Reshaping a minibinder against a bacterial STAS domain

The binder covers a surface of a bacterial STAS domain-containing protein formed by two helices and nearby loops. Isoleucine and methionine side chains offer nonpolar contact here, while serine, asparagine and lysine offer polar partners. All structures and all changes in binding described below are computed predictions, unconfirmed by measurement.

The target sequence is: METFELKVTDQQGNVAVLEIAGYINNEGGEVIAKEARKLIDAGRHTLLLDLRATRIINSIGISLLLEVLEHTLEVKGTLAFCSLTPSIAKTFQIMGLAQYTRIFPDRVTALTELLPSQ

The starting binder is: SYKAGKAVLLMLYKKYKIFAANPGSKENRENAELLKNIIDASVSRFHSGSIEESYKWLDEEVAKQ

Folding the sequences together gives this model.
Amino acid sequence: METFELKVTDQQGNVAVLEIAGYINNEGGEVIAKEARKLIDAGRHTLLLDLRATRIINSIGISLLLEVLEHTLEVKGTLAFCSLTPSIAKTFQIMGLAQYTRIFPDRVTALTELLPSQ
Amino acid sequence: SYKAGKAVLLMLYKKYKIFAANPGSKENRENAELLKNIIDASVSRFHSGSIEESYKWLDEEVAKQ
Repeated sequence: METFELKVTDQQGNVAVLEIAGYINNEGGEVIAKEARKLIDAGRHTLLLDLRATRIINSIGISLLLEVLEHTLEVKGTLAFCSLTPSIAKTFQIMGLAQYTRIFPDRVTALTELLPSQ
Repeated sequence: SYKAGKAVLLMLYKKYKIFAANPGSKENRENAELLKNIIDASVSRFHSGSIEESYKWLDEEVAKQ
């Protein structure tokens, strides 16, 4: 049985990190979309979704990630992912999602690139 | 979300059929298998039945477009 968890961590500047564990289906996708909207409304226009504990996604989950993308684009923000399995990364490439987002190997690399230079 | 999820499913199925129809390429065979896994994980939300029955339903839905 796979459970779904989402934690918001590492809220620095305009960047928020969403740590995701579990199946990104209709239920998981709705949790992500709701929290992403809340963060965007609060001024976090760069969202990093850390999928280190997600192995599976379905079409409804994907559609909800596209909703998050649309919302980030509306505010001229950035949607990024890190720690994708090769399968999920390839899926994002095939469907064209990779063209509109930033994809990083891990959270450290992602934050180095997404946080403002000092 | 149901309508958007179905649209994504049908888009993935159309891409799957292109890859599956061209199996001479290793990349196409791998992409077909990958998309099949996602389609199989998705289709029960939209159609009840065996996987074989659901793929017939997918063909019908694509033909309506």

At one end of the site, binder Gly5 and Ser42 hydrogen bond with target Ser59. At the other, binder Lys15, Phe19, Asn31 and Leu35 gather around target Ile94. Each step mutates the template, meaning the best binder so far, beginning with this one.

The first step combines Ser1Phe and Ser42Asp. Ser1 only grazes the target, while Ser42 bonds to the backbone of target Ser59. The variant ranks far lower and is dropped. Phe1 meets target Glu30 and Leu64, and Asp42 bonds to target Asn58 and Ser59, but binder Gly5 loses its hydrogen bond. The pair may disturb the fit around Ser59.

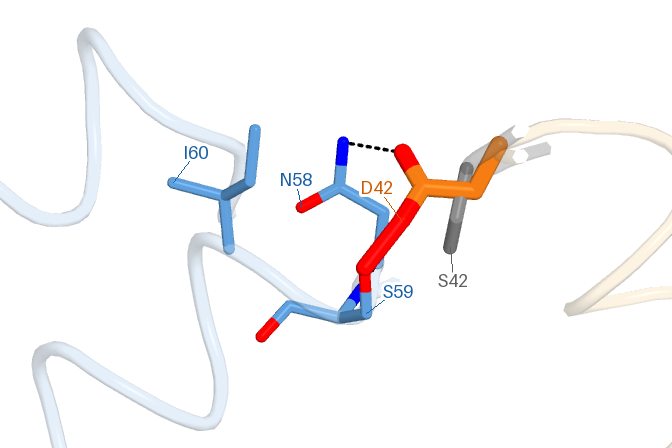
Ser42Asp beside target Asn58, Ser59 and Ile60, with the old side chain gray, the new one orange and target residues blue. Here and below, any dashes link polar atoms that lie close in one sampled model; the text counts only contacts that most of the models share.

Ile38Trp enlarges a side chain resting on target Thr91. It is predicted to diminish binding sharply. The tryptophan bonds to Thr91 and reaches target Ile57, Asn58, Ile62 and Ile88, so contact is plentiful, but the ring is probably too bulky to sit comfortably.

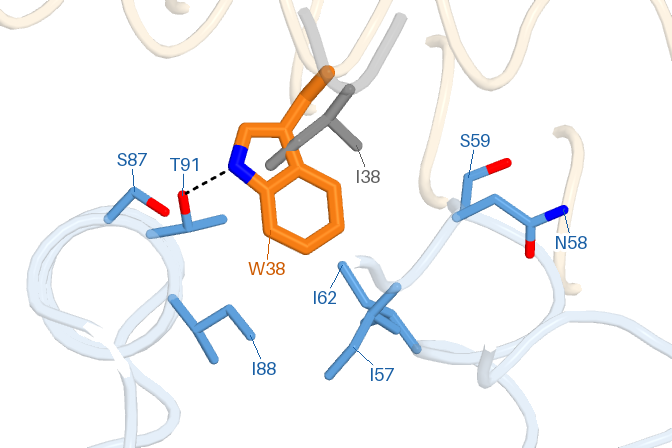
Ile38Trp among target Ile57, Asn58, Ile62, Ile88 and Thr91.

Asn31His and Arg45Leu change residues touching target Ile94 and Ile60, respectively. Together they rank lower. Both contacts persist and His31 also meets target Lys90, but that lysine loses its salt bridge to binder Glu27, which may contribute.

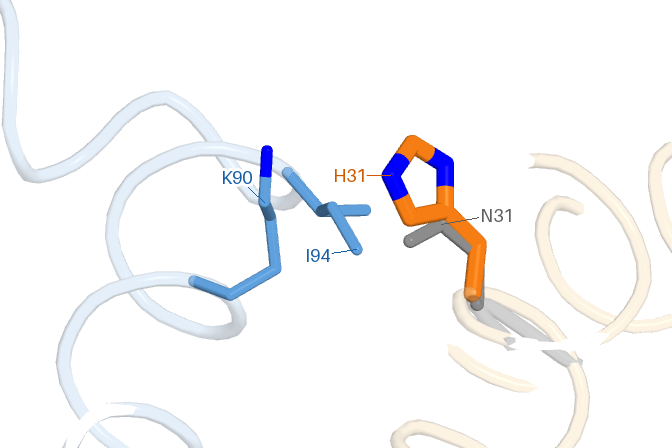
Asn31His beside target Lys90 and Ile94.

Still on the starting binder, the next step pairs Ala4Ser with Leu34Tyr. Ala4 brushes target Ser63, and Leu34 lies against target Ser87, Lys90 and Thr91. This variant ranks higher and becomes the template. Ser4 remains peripheral, Tyr34 trades Thr91 for target Pro86, and binder Asn31, Leu35 and Ile38 gain contacts. The second helix may settle better, even without the Glu27 salt bridge.

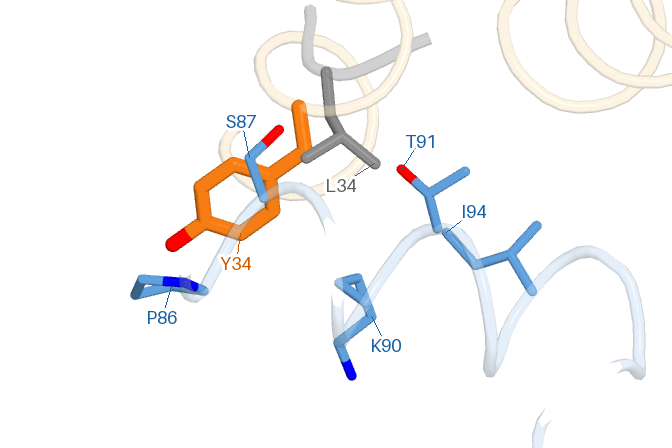
Leu34Tyr near target Pro86, Ser87, Lys90 and Thr91.

Phe19Tyr and Leu35Lys alter two residues covering target Ile94, with Leu35 also touching target Thr91. The result ranks far lower. The binder adopts a different pose, where Tyr19 has no lasting contact and Lys35 bonds to the backbone of target Leu73. Added polarity and charge probably suit the nonpolar patch poorly.

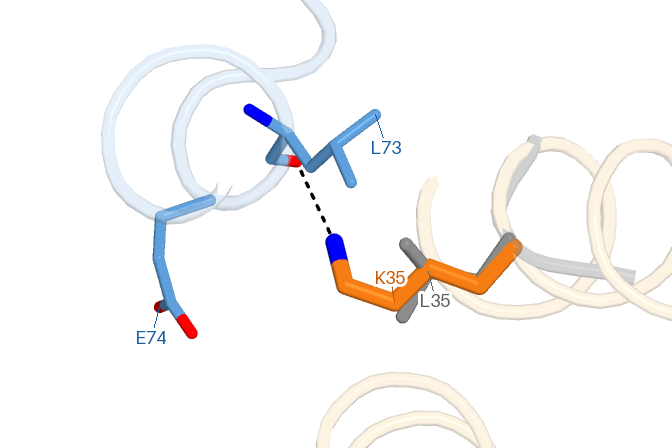
Leu35Lys near target Leu73 and Glu74, with the old binder laid onto the new pose.

Glu27Met replaces a residue now only skimming target Lys90, and Leu35Tyr replaces the leucine on target Thr91 and Ile94. Predicted binding diminishes greatly. The pose again changes, leaving Met27 without a steady partner and Tyr35 just reaching target Leu73 and Glu74. Both rearranged variants lack Leu35, suggesting that it helps seat the binder, though neither tests it alone.

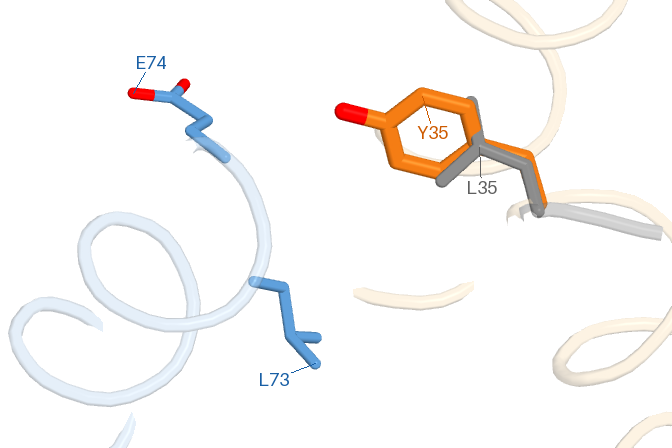
Leu35Tyr near target Leu73 and Glu74, with the old binder laid onto the new pose.

Leu12Ala shortens a first-helix residue in light contact with target Ile62, Thr91 and Met95. It ranks far lower. Ala12 rests on Met95, but the binder shifts, and its residues 31, 35 and 38 lose the contacts gained earlier. Leucine may fill space that supports both helices against the target.

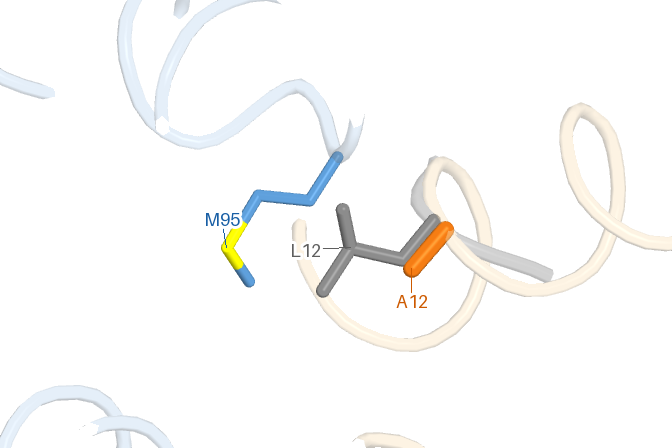
Leu12Ala beside target Met95, with the old binder laid onto the new pose.

Ile38Val and Arg45Asp come next. Ile38 now touches target Ile57, Asn58 and Thr91, and Arg45 leans on target Ile60. The pair is predicted to boost binding and is carried forward. Val38 retains Asn58 and Thr91, Asp45 retains Ile60, and both Asp45 and the backbone of binder Ala41 gain hydrogen bonds to Asn58. The shorter side chains may let this polar network form, although their separate shares are unknown.

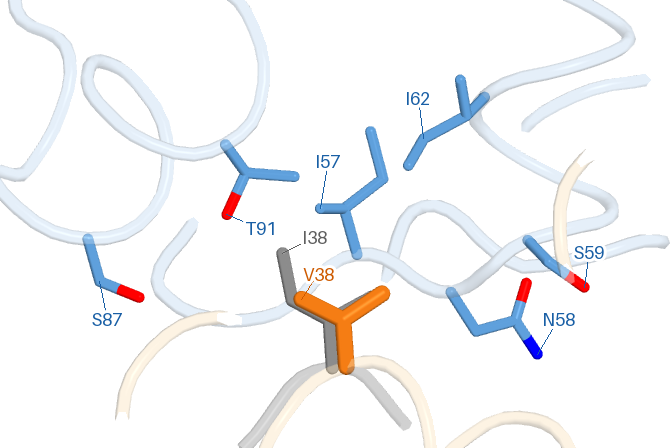
Ile38Val among target Ile57, Asn58, Ile62 and Thr91.

Asn31Asp and Tyr34Thr change two neighbours of target Lys90, which also touch target Ile94 and Ser87, respectively. The ranking is about level, so the template stays. Asp31 forms a salt bridge with Lys90 but leaves Ile94, Thr34 keeps the tyrosine's partners, and binder Val38 loses target Thr91. Gains and losses may cancel.

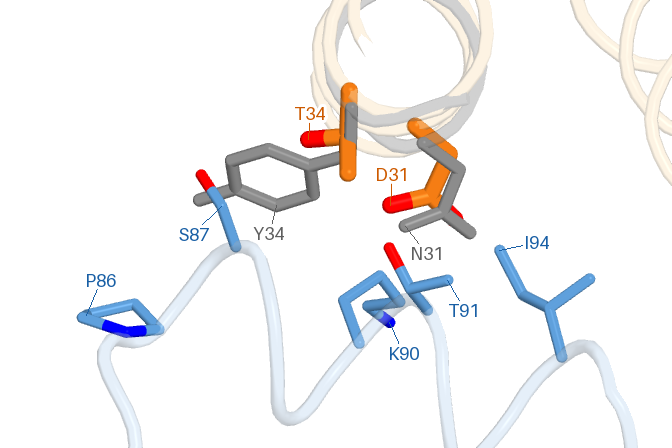
Tyr34Thr and Asn31Asp near target Ser87, Lys90, Thr91 and Ile94.

Tyr34Ala removes the ring lying against target Ser87 and Lys90. It ranks higher, giving a new template. Ala34 keeps both partners, binder Glu30 meets Lys90, binder Asn31 hydrogen bonds to it, and binder Leu35 regains target Thr91. Alanine may let its neighbours fit better, but size alone is no rule, since the earlier tyrosine variant outranks its leucine parent.

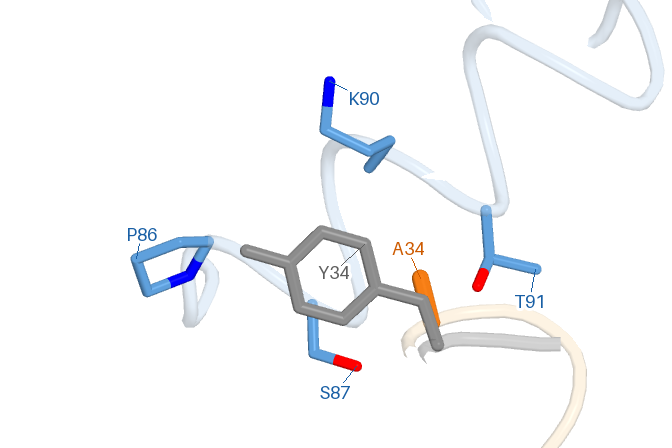
Tyr34Ala near target Pro86, Ser87, Lys90 and Thr91.

Ser42Val replaces the serine bonded to the backbone of target Ser59. The variant ranks far lower, and the complex cannot be modelled reliably. Valine has no hydroxyl to make that bond, and its branched side chain may crowd the site.

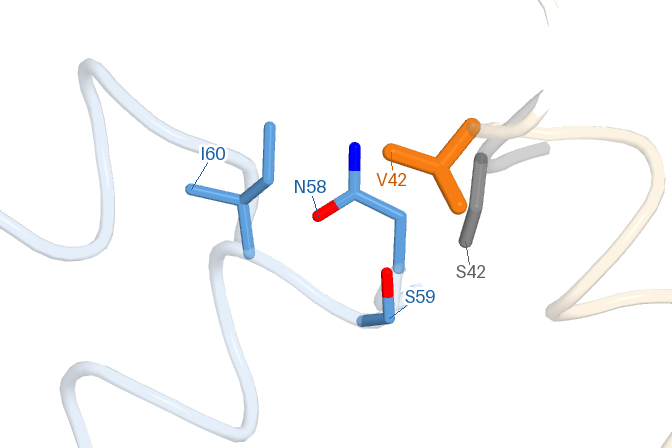
Ser42Val beside target Asn58, Ser59 and Ile60.

Asn31Gln lengthens the amide that bonds to target Lys90 and touches target Ile94. Predicted binding is essentially unchanged, and asparagine stays. Gln31 touches both residues without the hydrogen bond, perhaps compensated by a new salt bridge from binder Glu30 to Lys90.

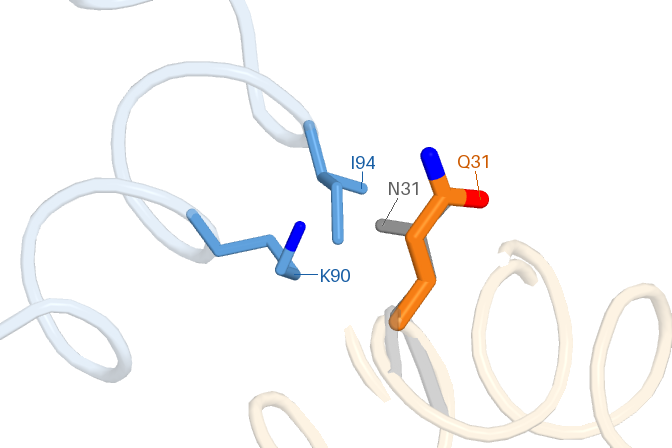
Asn31Gln beside target Lys90 and Ile94.

Gly5Ser and Ser42Leu change both hydrogen-bond partners of target Ser59. They are predicted to diminish binding severely. No trustworthy pose emerges, so crowding by the larger side chains and loss of the hydroxyl at position 42 are only plausible causes.

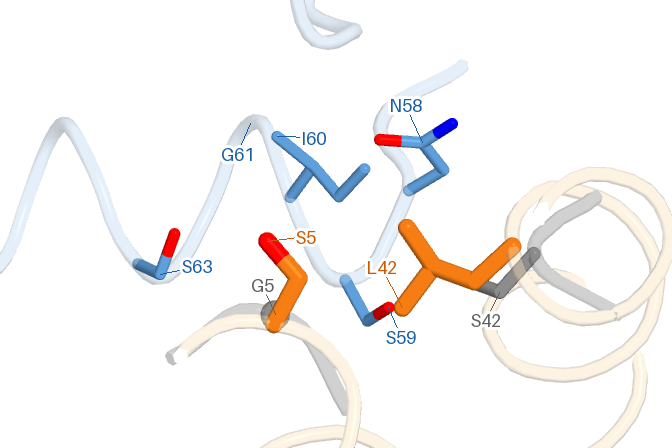
Gly5Ser and Ser42Leu near target Asn58, Ser59, Ile60 and Ser63, with the variant laid onto the earlier design's pose.

Asn37Val swaps out an amide that hydrogen bonds to target Ser87. It ranks about the same and is not kept. Valine makes only glancing contact with Ser87, suggesting that the bond adds little, perhaps because water can replace it.

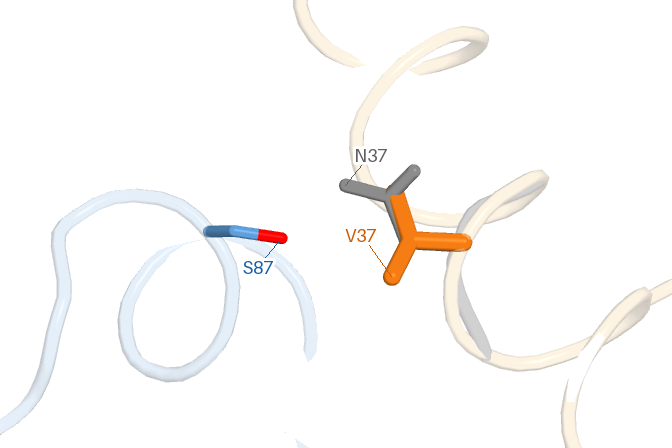
Asn37Val beside target Ser87.

Gly5Glu and Ser42Val revisit the two residues bonded to target Ser59. This variant falls far lower in rank, with no dependable placement on the target. Ser42Val does the same alone, so the effect of the glutamate cannot be separated.

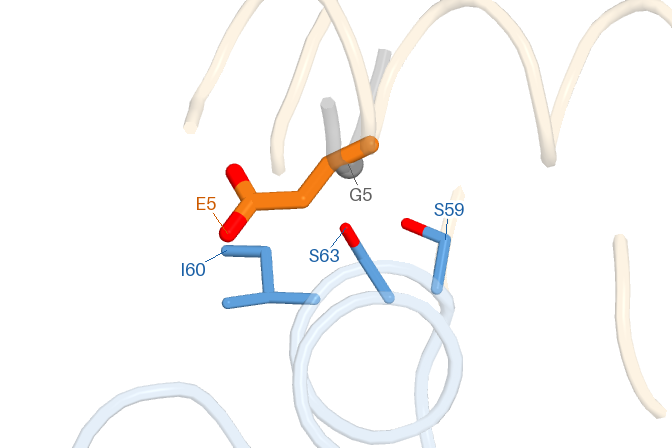
Gly5Glu beside target Ser59, Ile60 and Ser63.

Ser4Ala reverts a residue that brushes target Ser63, while Lys36Glu reverses a charge with no stable target partner. The ranking hardly moves, and the template stands. Neither residue gains a contact, which suggests that both positions are tolerant and that the earlier paired gain owes more to Leu34Tyr.

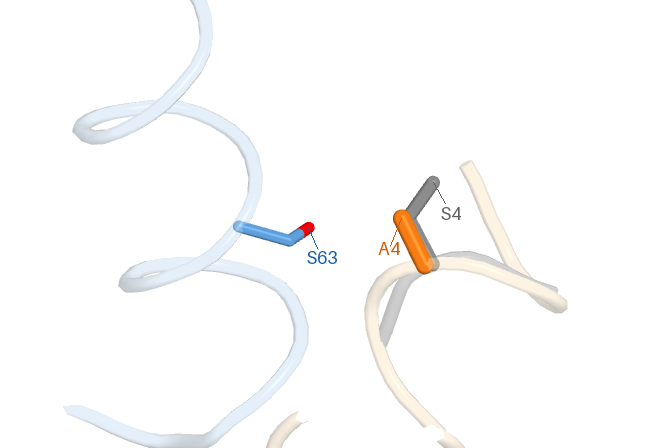
Ser4Ala beside target Ser63.

The best design overall carries Ala4Ser, Leu34Ala, Ile38Val and Arg45Asp. It ranks far higher than the start, and its interface is predicted with confidence.

Its sequence is: SYKSGKAVLLMLYKKYKIFAANPGSKENRENAEALKNVIDASVSDFHSGSIEESYKWLDEEVAKQ

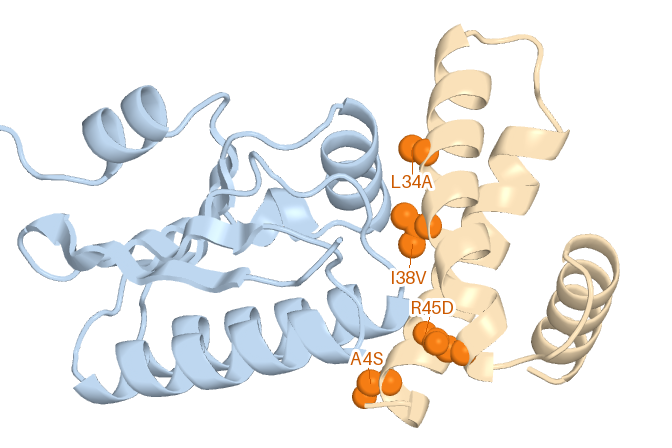
The whole final complex, with the target pale blue, the binder pale orange and side chains that differ from the start as orange spheres.

Against this target, the predictions favor a close polar fit around target Asn58 and Ser59. Binder position 42 prefers serine, with glycine retained at 5, although that glycine is never changed alone. A compact valine at 38 together with aspartate at 45 suits the same region. Nonpolar cover comes from binder Val8 on target Ile62, Phe46 on target Ile60, Met11 on target Met95, and Phe19 and Leu35 on target Ile94, apparently supported by binder Leu12.

Near target Lys90, the predictions favor alanine at binder position 34 and accept either amide at 31, while positions 4, 36 and 37 tolerate the changes tried. They disfavor replacing Ser42, placing a large ring at 38, trimming Leu12, and combinations that put lysine or tyrosine at 35. Added contacts appear useful only when the rest of the interface stays well seated.